# Mutations in a minibinder against a bacterial HEPN domain-containing protein

Target, a bacterial HEPN domain-containing protein: MNVDEQTFLIKSVECLEGAGSEYANGRYNNCANRCYYACFQAAVYALASAGIRPTMQWGHGFVQAQFIGELINRQKRYPTDVRDVLERTYALRETADYEVGHVSNTQASRALRRARTFVTAIQVRGAERS

Starting minibinder: MSRRDRRRREVLETVNEIALKAFGGDDPRSAEALIAEVRRRASSLEIYVRLLRILVKVLELQGFTDLVRAFRRELAVAERRLRRERRRR

Predicted complex (target, then binder):
Amino acid sequence: MNVDEQTFLIKSVECLEGAGSEYANGRYNNCANRCYYACFQAAVYALASAGIRPTMQWGHGFVQAQFIGELINRQKRYPTDVRDVLERTYALRETADYEVGHVSNTQASRALRRARTFVTAIQVRGAERS
Amino acid sequence: MSRRDRRRREVLETVNEIALKAFGGDDPRSAEALIAEVRRRASSLEIYVRLLRILVKVLELQGFTDLVRAFRRELAVAERRLRRERRRR
């Protein structure tokens, strides 16, 4: 297993734990931010493990397009119920980051559930292979 | 899709569902309850062992130390039972 790929998965787990902690402490904007990065890092891990890499850097657009197009649509690696998670958490993170918007308890709770579903699906696939 | 591929997908879907319950999603459960669900979902001892093996890895990655400890104990018991059944054949 590539050490580079493992780093993305480790960071994903760390972000997900942080999201749970932020939620438990009522910091819902922070929870939303951590949910997005947990999903982003897991998606990068999944793409790298599949041999899909960007020319320059891992950006949201590249990761979203390749995860949906290649890993879900073409290779059918993941259930369709995780299809929207990266985009939904991205949008909520943008709300959280603009300071004029406030992420509610309900929004944070849903984002956390979605992020847990997304990251777990990627981890289960990885663990089955190893 | 082959028979082996369908069985593999079923195993992964089951692991995914059970692993998510460890986060205390809709209904938080003790280790005993989660293991009972694995037992109920498994169609054979071979599948039971396979589910437990994957779950131990996922739960460990997620940092659920108490669940991992319980699942490792159950896995050891199940693996010994599987070896005994294979020797009878």
């Amino acid at each position: 297993m590539n050490v580079d790929e493992q780093t993305f998965l480790i960071k994903s787990v760390e972000c997900l734990e942080g999201a749970g902690s932020e939620y438990a402490n009522g910091r819902y904007n922070n929870c939303a931010n951590r949910c997005y990065y947990a999903c982003f890092q897991a998606a990068v891990y999944a793409l790298a493990s599949a041999g899909i890499r960007p020319t320059m850097q891992w950006g949201h657009g590249f990761v979203q397009a390749q995860f949906i197009g290649e890993l879900i649509n073409r290779q059918k690696r993941y259930p369709t119920d995780v299809r929207d998670v990266l985009e939904r958490t991205y949008a909520l993170r943008e709300t959280a980051d603009y300071e004029v918007g406030h992420v509610s308890n309900t929004q944070a709770s849903r984002a956390l559930r979605r992020a847990r579903t997304f990251v777990t699906a990627i981890q289960v696939r990885g663990a089955e292979r190893s | 899709m082959s028979r082996r591929d369908r069985r593999r997908r079923e195993v992964l879907e089951t692991v995914n569902e059970i692993a998510l319950k460890a986060f205390g999603g809709d209904d938080p459960r003790s280790a005993e309850a989660l293991i009972a669900e694995v037992r109920r979902r498994a169609s054979s001892l071979e599948i039971y062992v396979r589910l437990l093996r994957i779950l131990v890895k996922v739960l460990e990655l997620q940092g659920f130390t108490d669940l991992v400890r319980a699942f490792r104990r159950e896995l050891a018991v199940a693996e010994r039972r599987l070896r005994r059944e294979r020797r009878r054949r």

All structures and effects described here are computational predictions, and none has been tested in an experiment.

## Binder helices 1 and 3 and the C-terminal end

The first candidate carries N16→Y in binder helix 1, a mutation expected to weaken the complex greatly. The original asparagine only grazes target T120, A121 and V124, and with tyrosine the binder has no reliable predicted placement. A light contact need not mean spare room, and the aromatic ring may be too large to sit against this target helix. The starting design is kept.

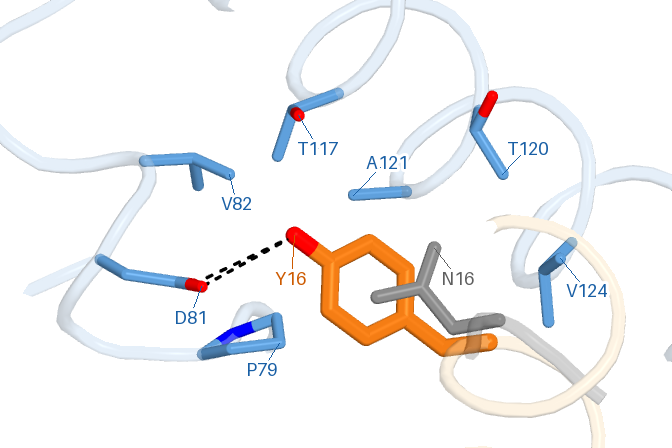
Binder N16→Y near target T117, T120, A121 and V124, with the old side chain in gray, the new one in orange and target residues in blue. Throughout, dashed lines are the polar contacts of just the one model drawn; the text goes by what most predictions agree on, which may be fewer bonds.

L61→Q, in binder helix 3, appears highly detrimental to predicted binding. Leucine lies against target L9 and Q123, whereas the glutamine variant cannot be placed with confidence. A polar amide is probably a poor substitute beside the nonpolar side chain of target L9, and the mutation is dropped.

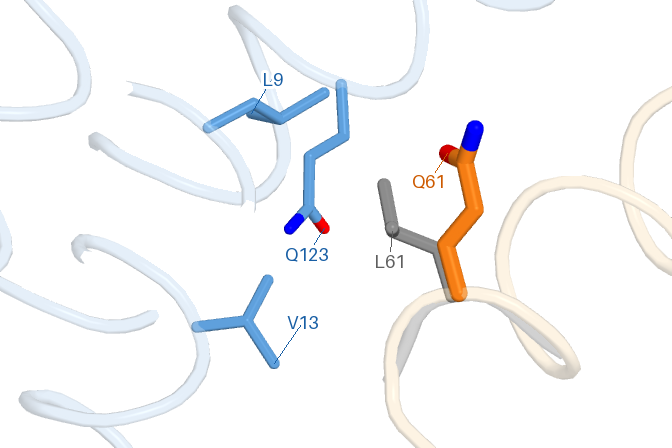
Binder L61→Q, superimposed on the earlier design's pose, with target L9, V13 and Q123.

The R87→A variant's modelled grip on the target is much tighter than before. Binder position 87 lies in helix 4, and neither arginine nor alanine makes a lasting contact with the target there. The binder's pose does shift, which suggests an indirect effect, but local contacts do not explain the gain. This candidate becomes the best design so far.

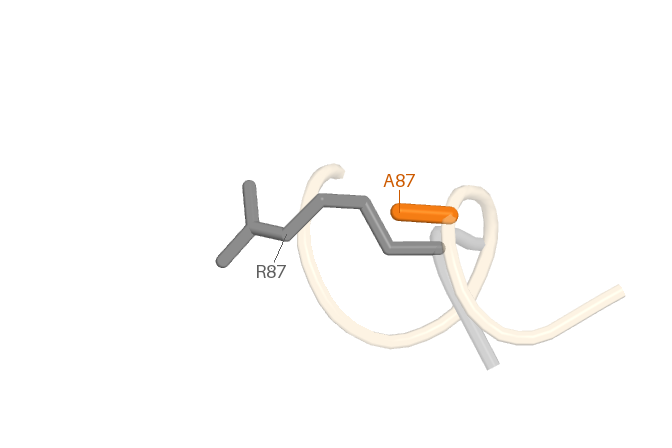
Binder R87→A, with no target residue near enough to be drawn.

Note that N16→Y, now added to the design carrying A87, is expected to weaken the complex severely. The binder's asparagine still brushes target T120, A121 and V124, and tyrosine again leaves the binding arrangement uncertain. The same result in both backgrounds points to a local problem, plausibly the bulk of the ring.

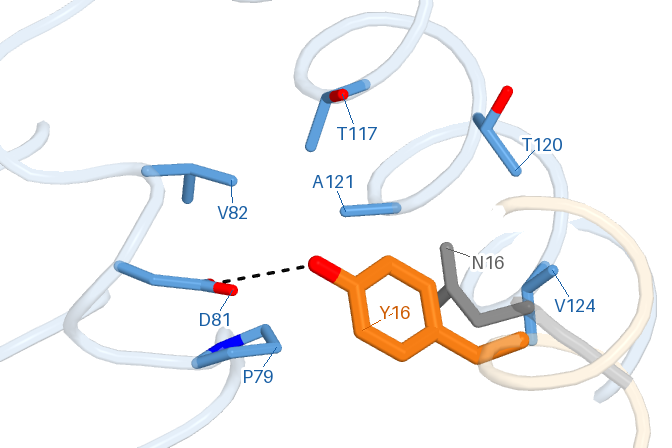
Binder N16→Y in the A87 background, with target T117, T120, A121 and V124.

V15→A, in binder helix 1, appears highly beneficial to predicted binding. Alanine keeps the contact that valine makes with target V124. In addition, binder N16 now rests against target A121, and binder I54 reaches target V124. Removing two methyl groups may let both binder helices settle more closely around this nonpolar patch. The best design so far now carries A15 and A87.

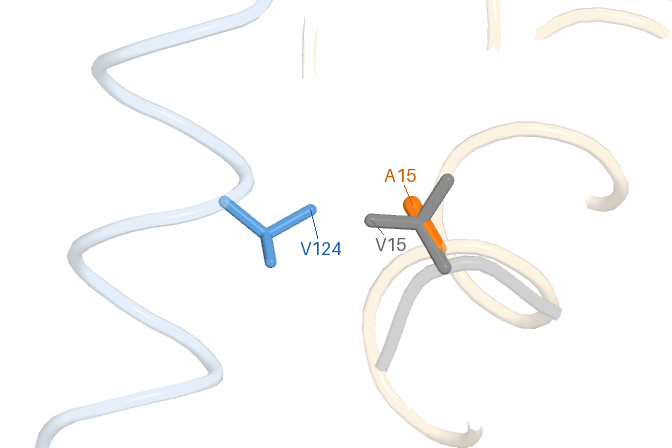
Binder V15→A beside target V124.

## The contact face of binder helix 3

The K57→Y variant's grip is predicted to be much looser than that of the best design so far. The binder's lysine lies along target A127 and hydrogen-bonds to target S130 and to the backbones of A127 and S130. With tyrosine, no dependable pose emerges. A flexible chain ending in an amine suits the carbonyl groups exposed at the end of a helix, and a rigid ring probably cannot serve them in the same way.

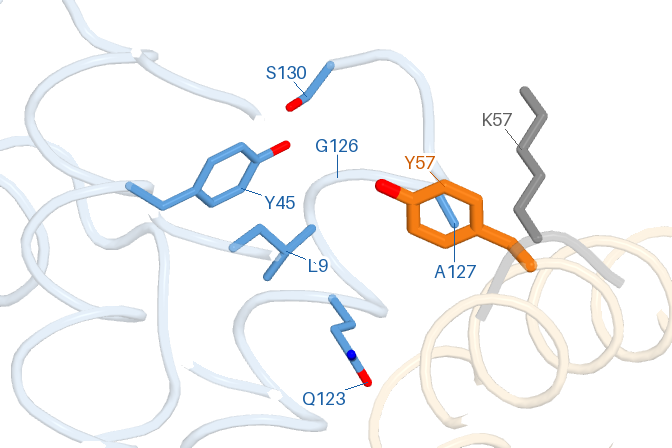
Binder K57→Y with target Q123, G126, A127 and S130.

Q62→M is expected to weaken the complex. The binder's glutamine hydrogen-bonds to target Q123, while methionine trades that bond for packing against target L16 and Q123. The two side chains have similar reach, so the site seems to prefer one that combines this shape with a polar tip. Glutamine is retained.

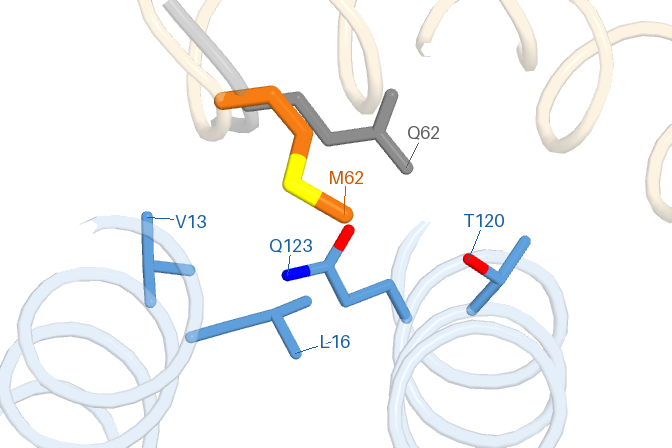
Binder Q62→M with target V13, L16, T120 and Q123.

K57→M appears strongly detrimental to modelled binding. Methionine resembles the hydrocarbon stem of lysine and still lies against target A127, but the hydrogen bonds to target A127 and S130 are gone. Because the packing survives, the comparison suggests that the charged amine supplies much of the value of binder K57.

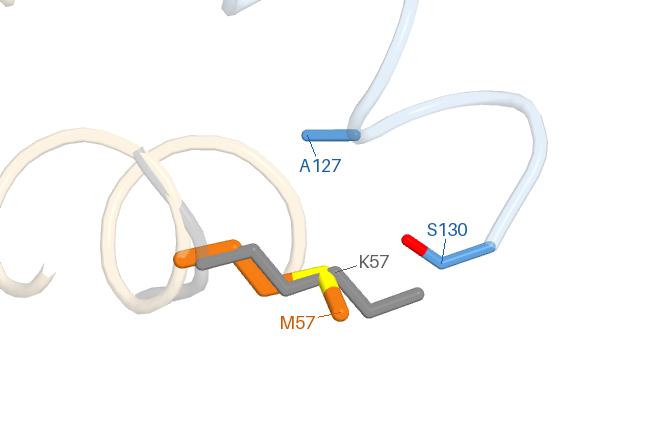
Binder K57→M with target A127 and S130.

The Q62→V variant's computed grip is far looser than before. In place of a complex with a hydrogen bond to target Q123, the prediction gives no trustworthy arrangement. Valine is short, branches close to the backbone and has no polar side-chain group, so it probably offers neither the reach nor the chemistry of glutamine.

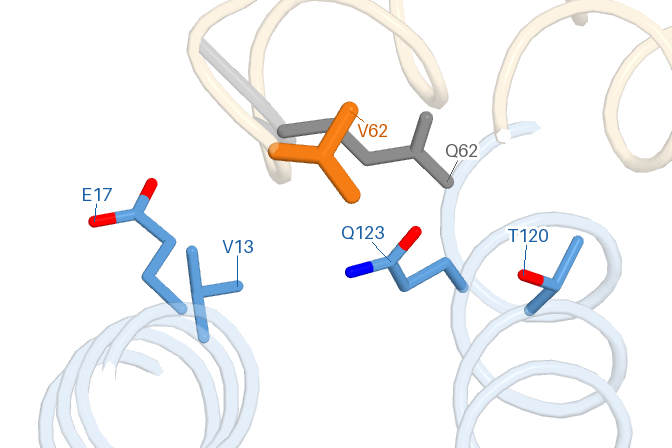
Binder Q62→V, superimposed on the earlier design's pose, with target V13, E17, T120 and Q123.

Note that V58→Q is expected to weaken the complex sharply. The binder's valine sits against target Q123 and V124, and the glutamine variant finds no well-defined position on the target. A longer, polar side chain may both crowd this spot and bury an amide without a partner. Valine stays.

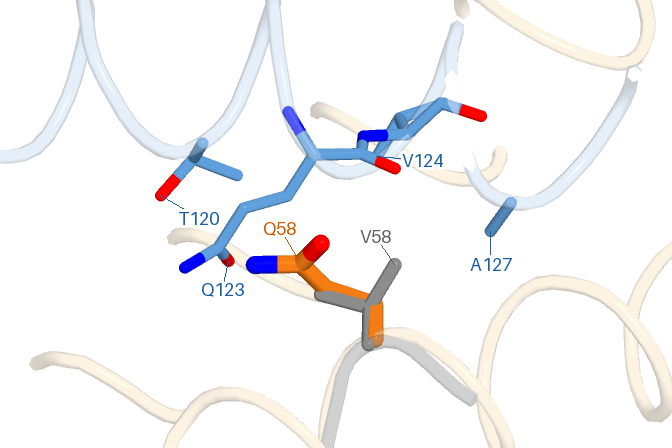
Binder V58→Q, superimposed on the earlier design's pose, with target T120, Q123, V124 and A127.

L61→Q, this time alongside binder A15 and A87, appears detrimental to predicted binding. In this background the variant does adopt a defined pose, with glutamine hydrogen-bonding to target Q123. Leucine's packing against target L9 and Q123 is lost, however, and the new bond apparently does not make up for it.

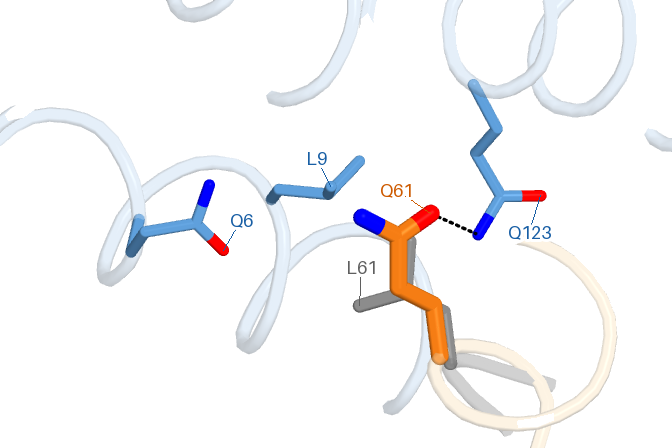
Binder L61→Q with target Q6, L9 and Q123.

The Q62→H variant's predicted grip is looser than that of the best design so far. Histidine keeps a hydrogen bond to target Q123, adds one to target E17 and lies against target V13 and Q123. Elsewhere, binder L12 gains contact with target R125, and binder N16 with target T120. These contacts do not explain the decline, and they show that a busier interface is not necessarily a better one.

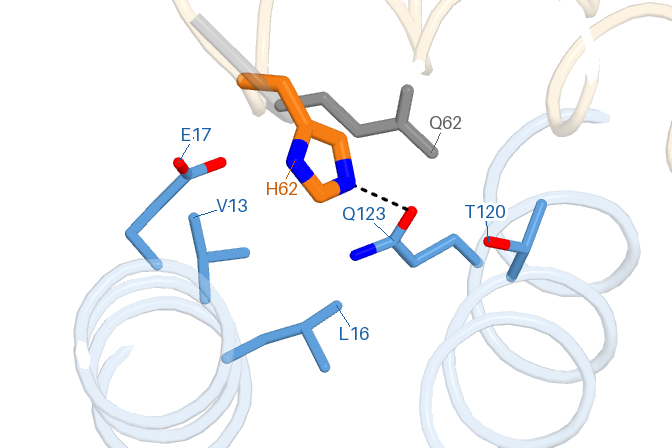
Binder Q62→H with target V13, L16, E17, T120 and Q123.

## The contact face of binder helix 1

F23→L is expected to weaken the complex greatly. The binder's phenylalanine touches both target L16 and R116, whereas leucine reaches only R116. Hydrophobic character alone therefore seems insufficient, and the broad ring may matter because it spans the two target residues.

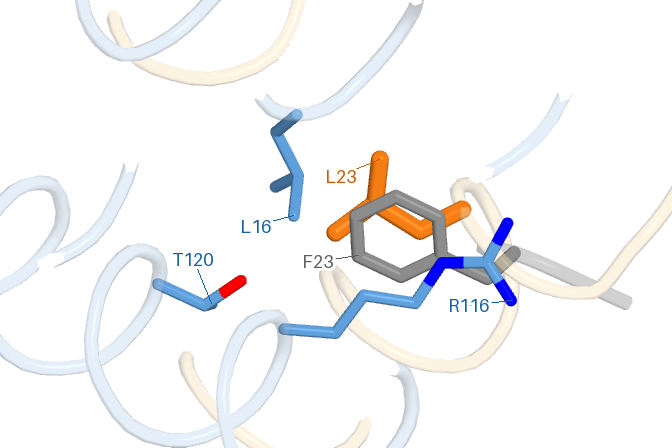
Binder F23→L with target L16, R116 and T120.

F23→Q appears detrimental to computed binding. Glutamine gives up the ring's contacts with target L16 and R116 and forms a hydrogen bond to target T120, while binder L20 also loses touch with target R116. The new bond may be why the penalty is smaller than with leucine. Both replacements lose target L16, and phenylalanine is kept.

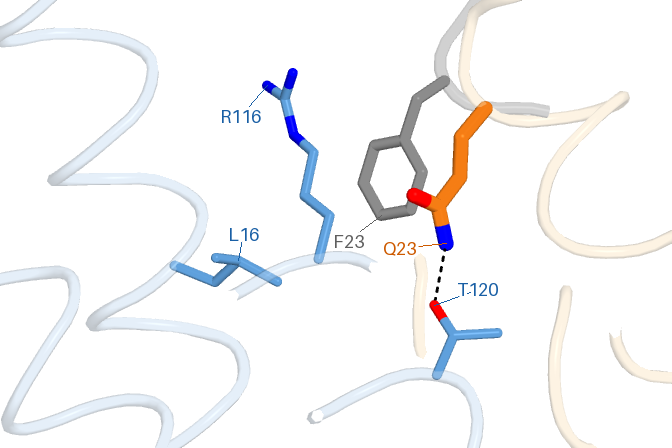
Binder F23→Q with target L16, R116 and T120.

The L12→N variant's modelled grip is looser than before. Leucine rests against target E128, and asparagine contacts both target V124 and E128. Binder N16 also gains packing against target T120, as does binder Q62 against target Q123. The contacts offer no clear cause, although moving a polar amide out of water may carry a cost that leucine avoids.

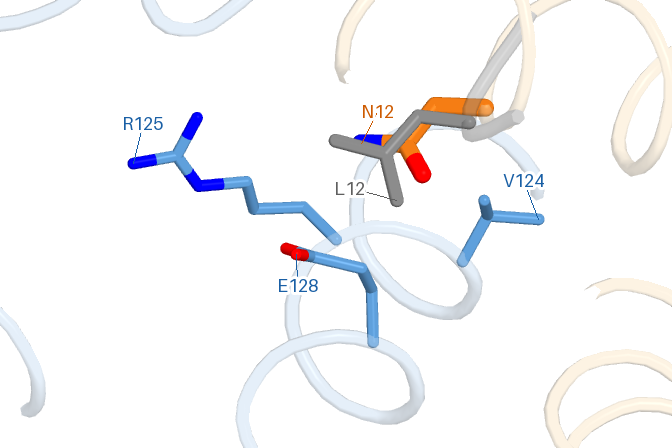
Binder L12→N with target V124, R125 and E128.

## Packing positions across both binder helices

Note that L61→Y, in binder helix 3, is expected to weaken the complex severely. Tyrosine lies against the same target residues as leucine, L9 and Q123, so lost partners cannot account for the result. Taken with the glutamine candidates, it suggests that the site favors a nonpolar side chain of moderate size.

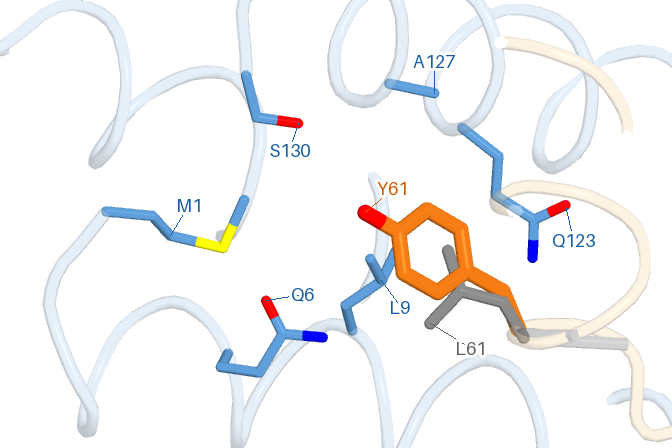
Binder L61→Y with target Q6, L9, Q123 and A127.

L20→E, in binder helix 1, appears highly detrimental to predicted binding. Leucine contacts target R116 and T117. Glutamate stays against T117 and hydrogen-bonds to it, but loses R116 and forms no salt bridge with it despite the opposite charge. New packing of binder N16 against target V124 and of binder Q62 against target Q123 does not compensate. The target's arginine may serve here mainly as a surface for nonpolar packing.

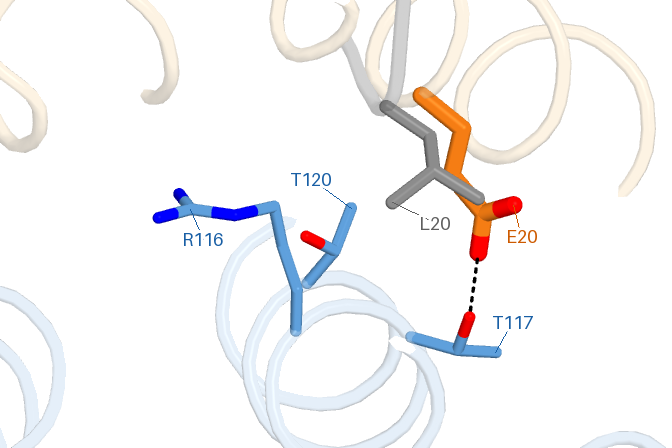
Binder L20→E with target R116, T117 and T120.

The I54→Y variant's grip is predicted to be much looser than before. In binder helix 3, isoleucine fits against target V124 and E128, while tyrosine leaves the binder without a credible placement. The larger ring probably disrupts the close approach to target V124, which binder A15 and V58 also touch.

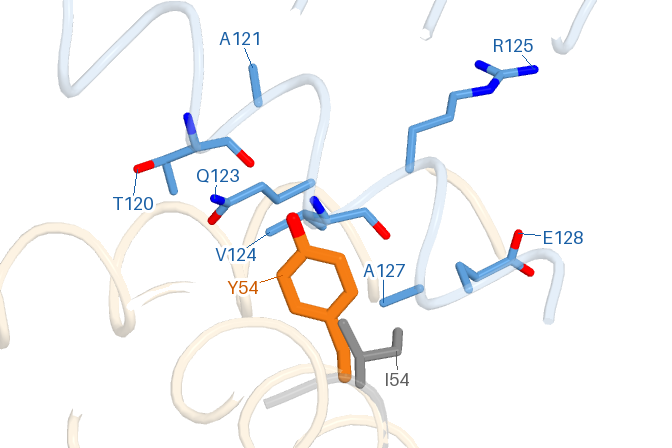
Binder I54→Y, superimposed on the earlier design's pose, with target V124, R125, A127 and E128.

Q62→S, also in binder helix 3, is expected to weaken the complex. Serine only skims target V13, E17 and Q123, and the hydrogen bond to Q123 disappears. Binder F23 gains contact with target T120, but binder N16 loses target A121 and binder L20 loses target T117. Serine is polar but probably too short, consistent with a site that depends on both the shape and the chemistry of glutamine.

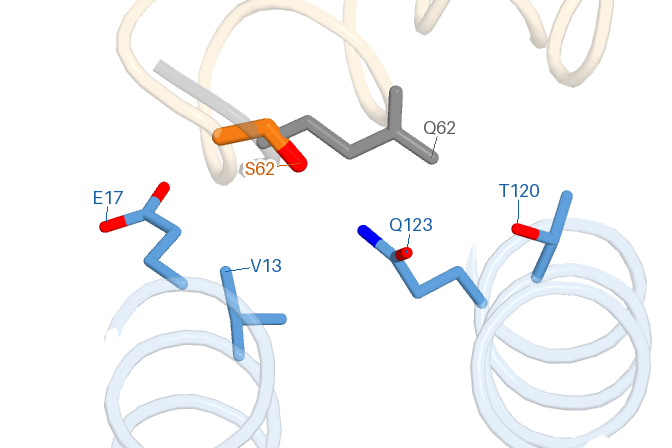
Binder Q62→S with target V13, E17, T120 and Q123.

## The interface as a whole

The best design overall combines V15→A and R87→A. It is predicted to bind far better than the starting design, and its interface is modelled with confidence.

Final minibinder: MSRRDRRRREVLETANEIALKAFGGDDPRSAEALIAEVRRRASSLEIYVRLLRILVKVLELQGFTDLVRAFRRELAVAERRLRRERARR

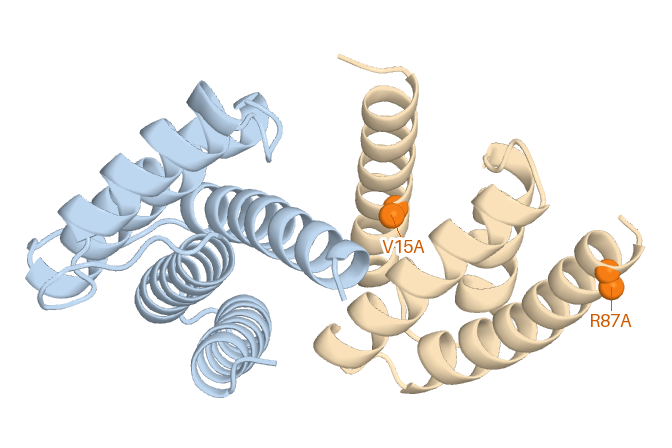
The final complex, with the target in pale blue, the binder in pale orange and the side chains changed by V15→A and R87→A as orange spheres.

The predictions favor a binder whose helices 1 and 3 fit closely along the target stretch from R116 to E128. Around target V124, they prefer compact nonpolar side chains, namely binder A15, I54 and V58, with the modest N16 beside target A121. Larger hydrophobic residues surround this patch: binder L12 against target E128, binder L20 against target R116 and T117, binder F23 across target L16 and R116, and binder L61 against target L9 and Q123.

The favored polar contacts come from the amine of binder K57 at target A127 and S130, and the amide of binder Q62 at target Q123. Binder R8 forms a salt bridge with target E128 while lying near the like-charged target R125, but no candidate probes its contribution. Away from the contact surface, alanine is preferred to arginine at binder position 87, for reasons the contacts do not reveal.

The predictions argue against tyrosine at binder positions 16, 54, 57 and 61, and against polar or charged replacements at positions 12, 20, 23, 58 and 61. They also disfavor removing the ring at position 23, the amine at position 57 or the glutamine at position 62. On this target, an added hydrogen bond is not expected to repay the loss of a well-fitted hydrophobic side chain.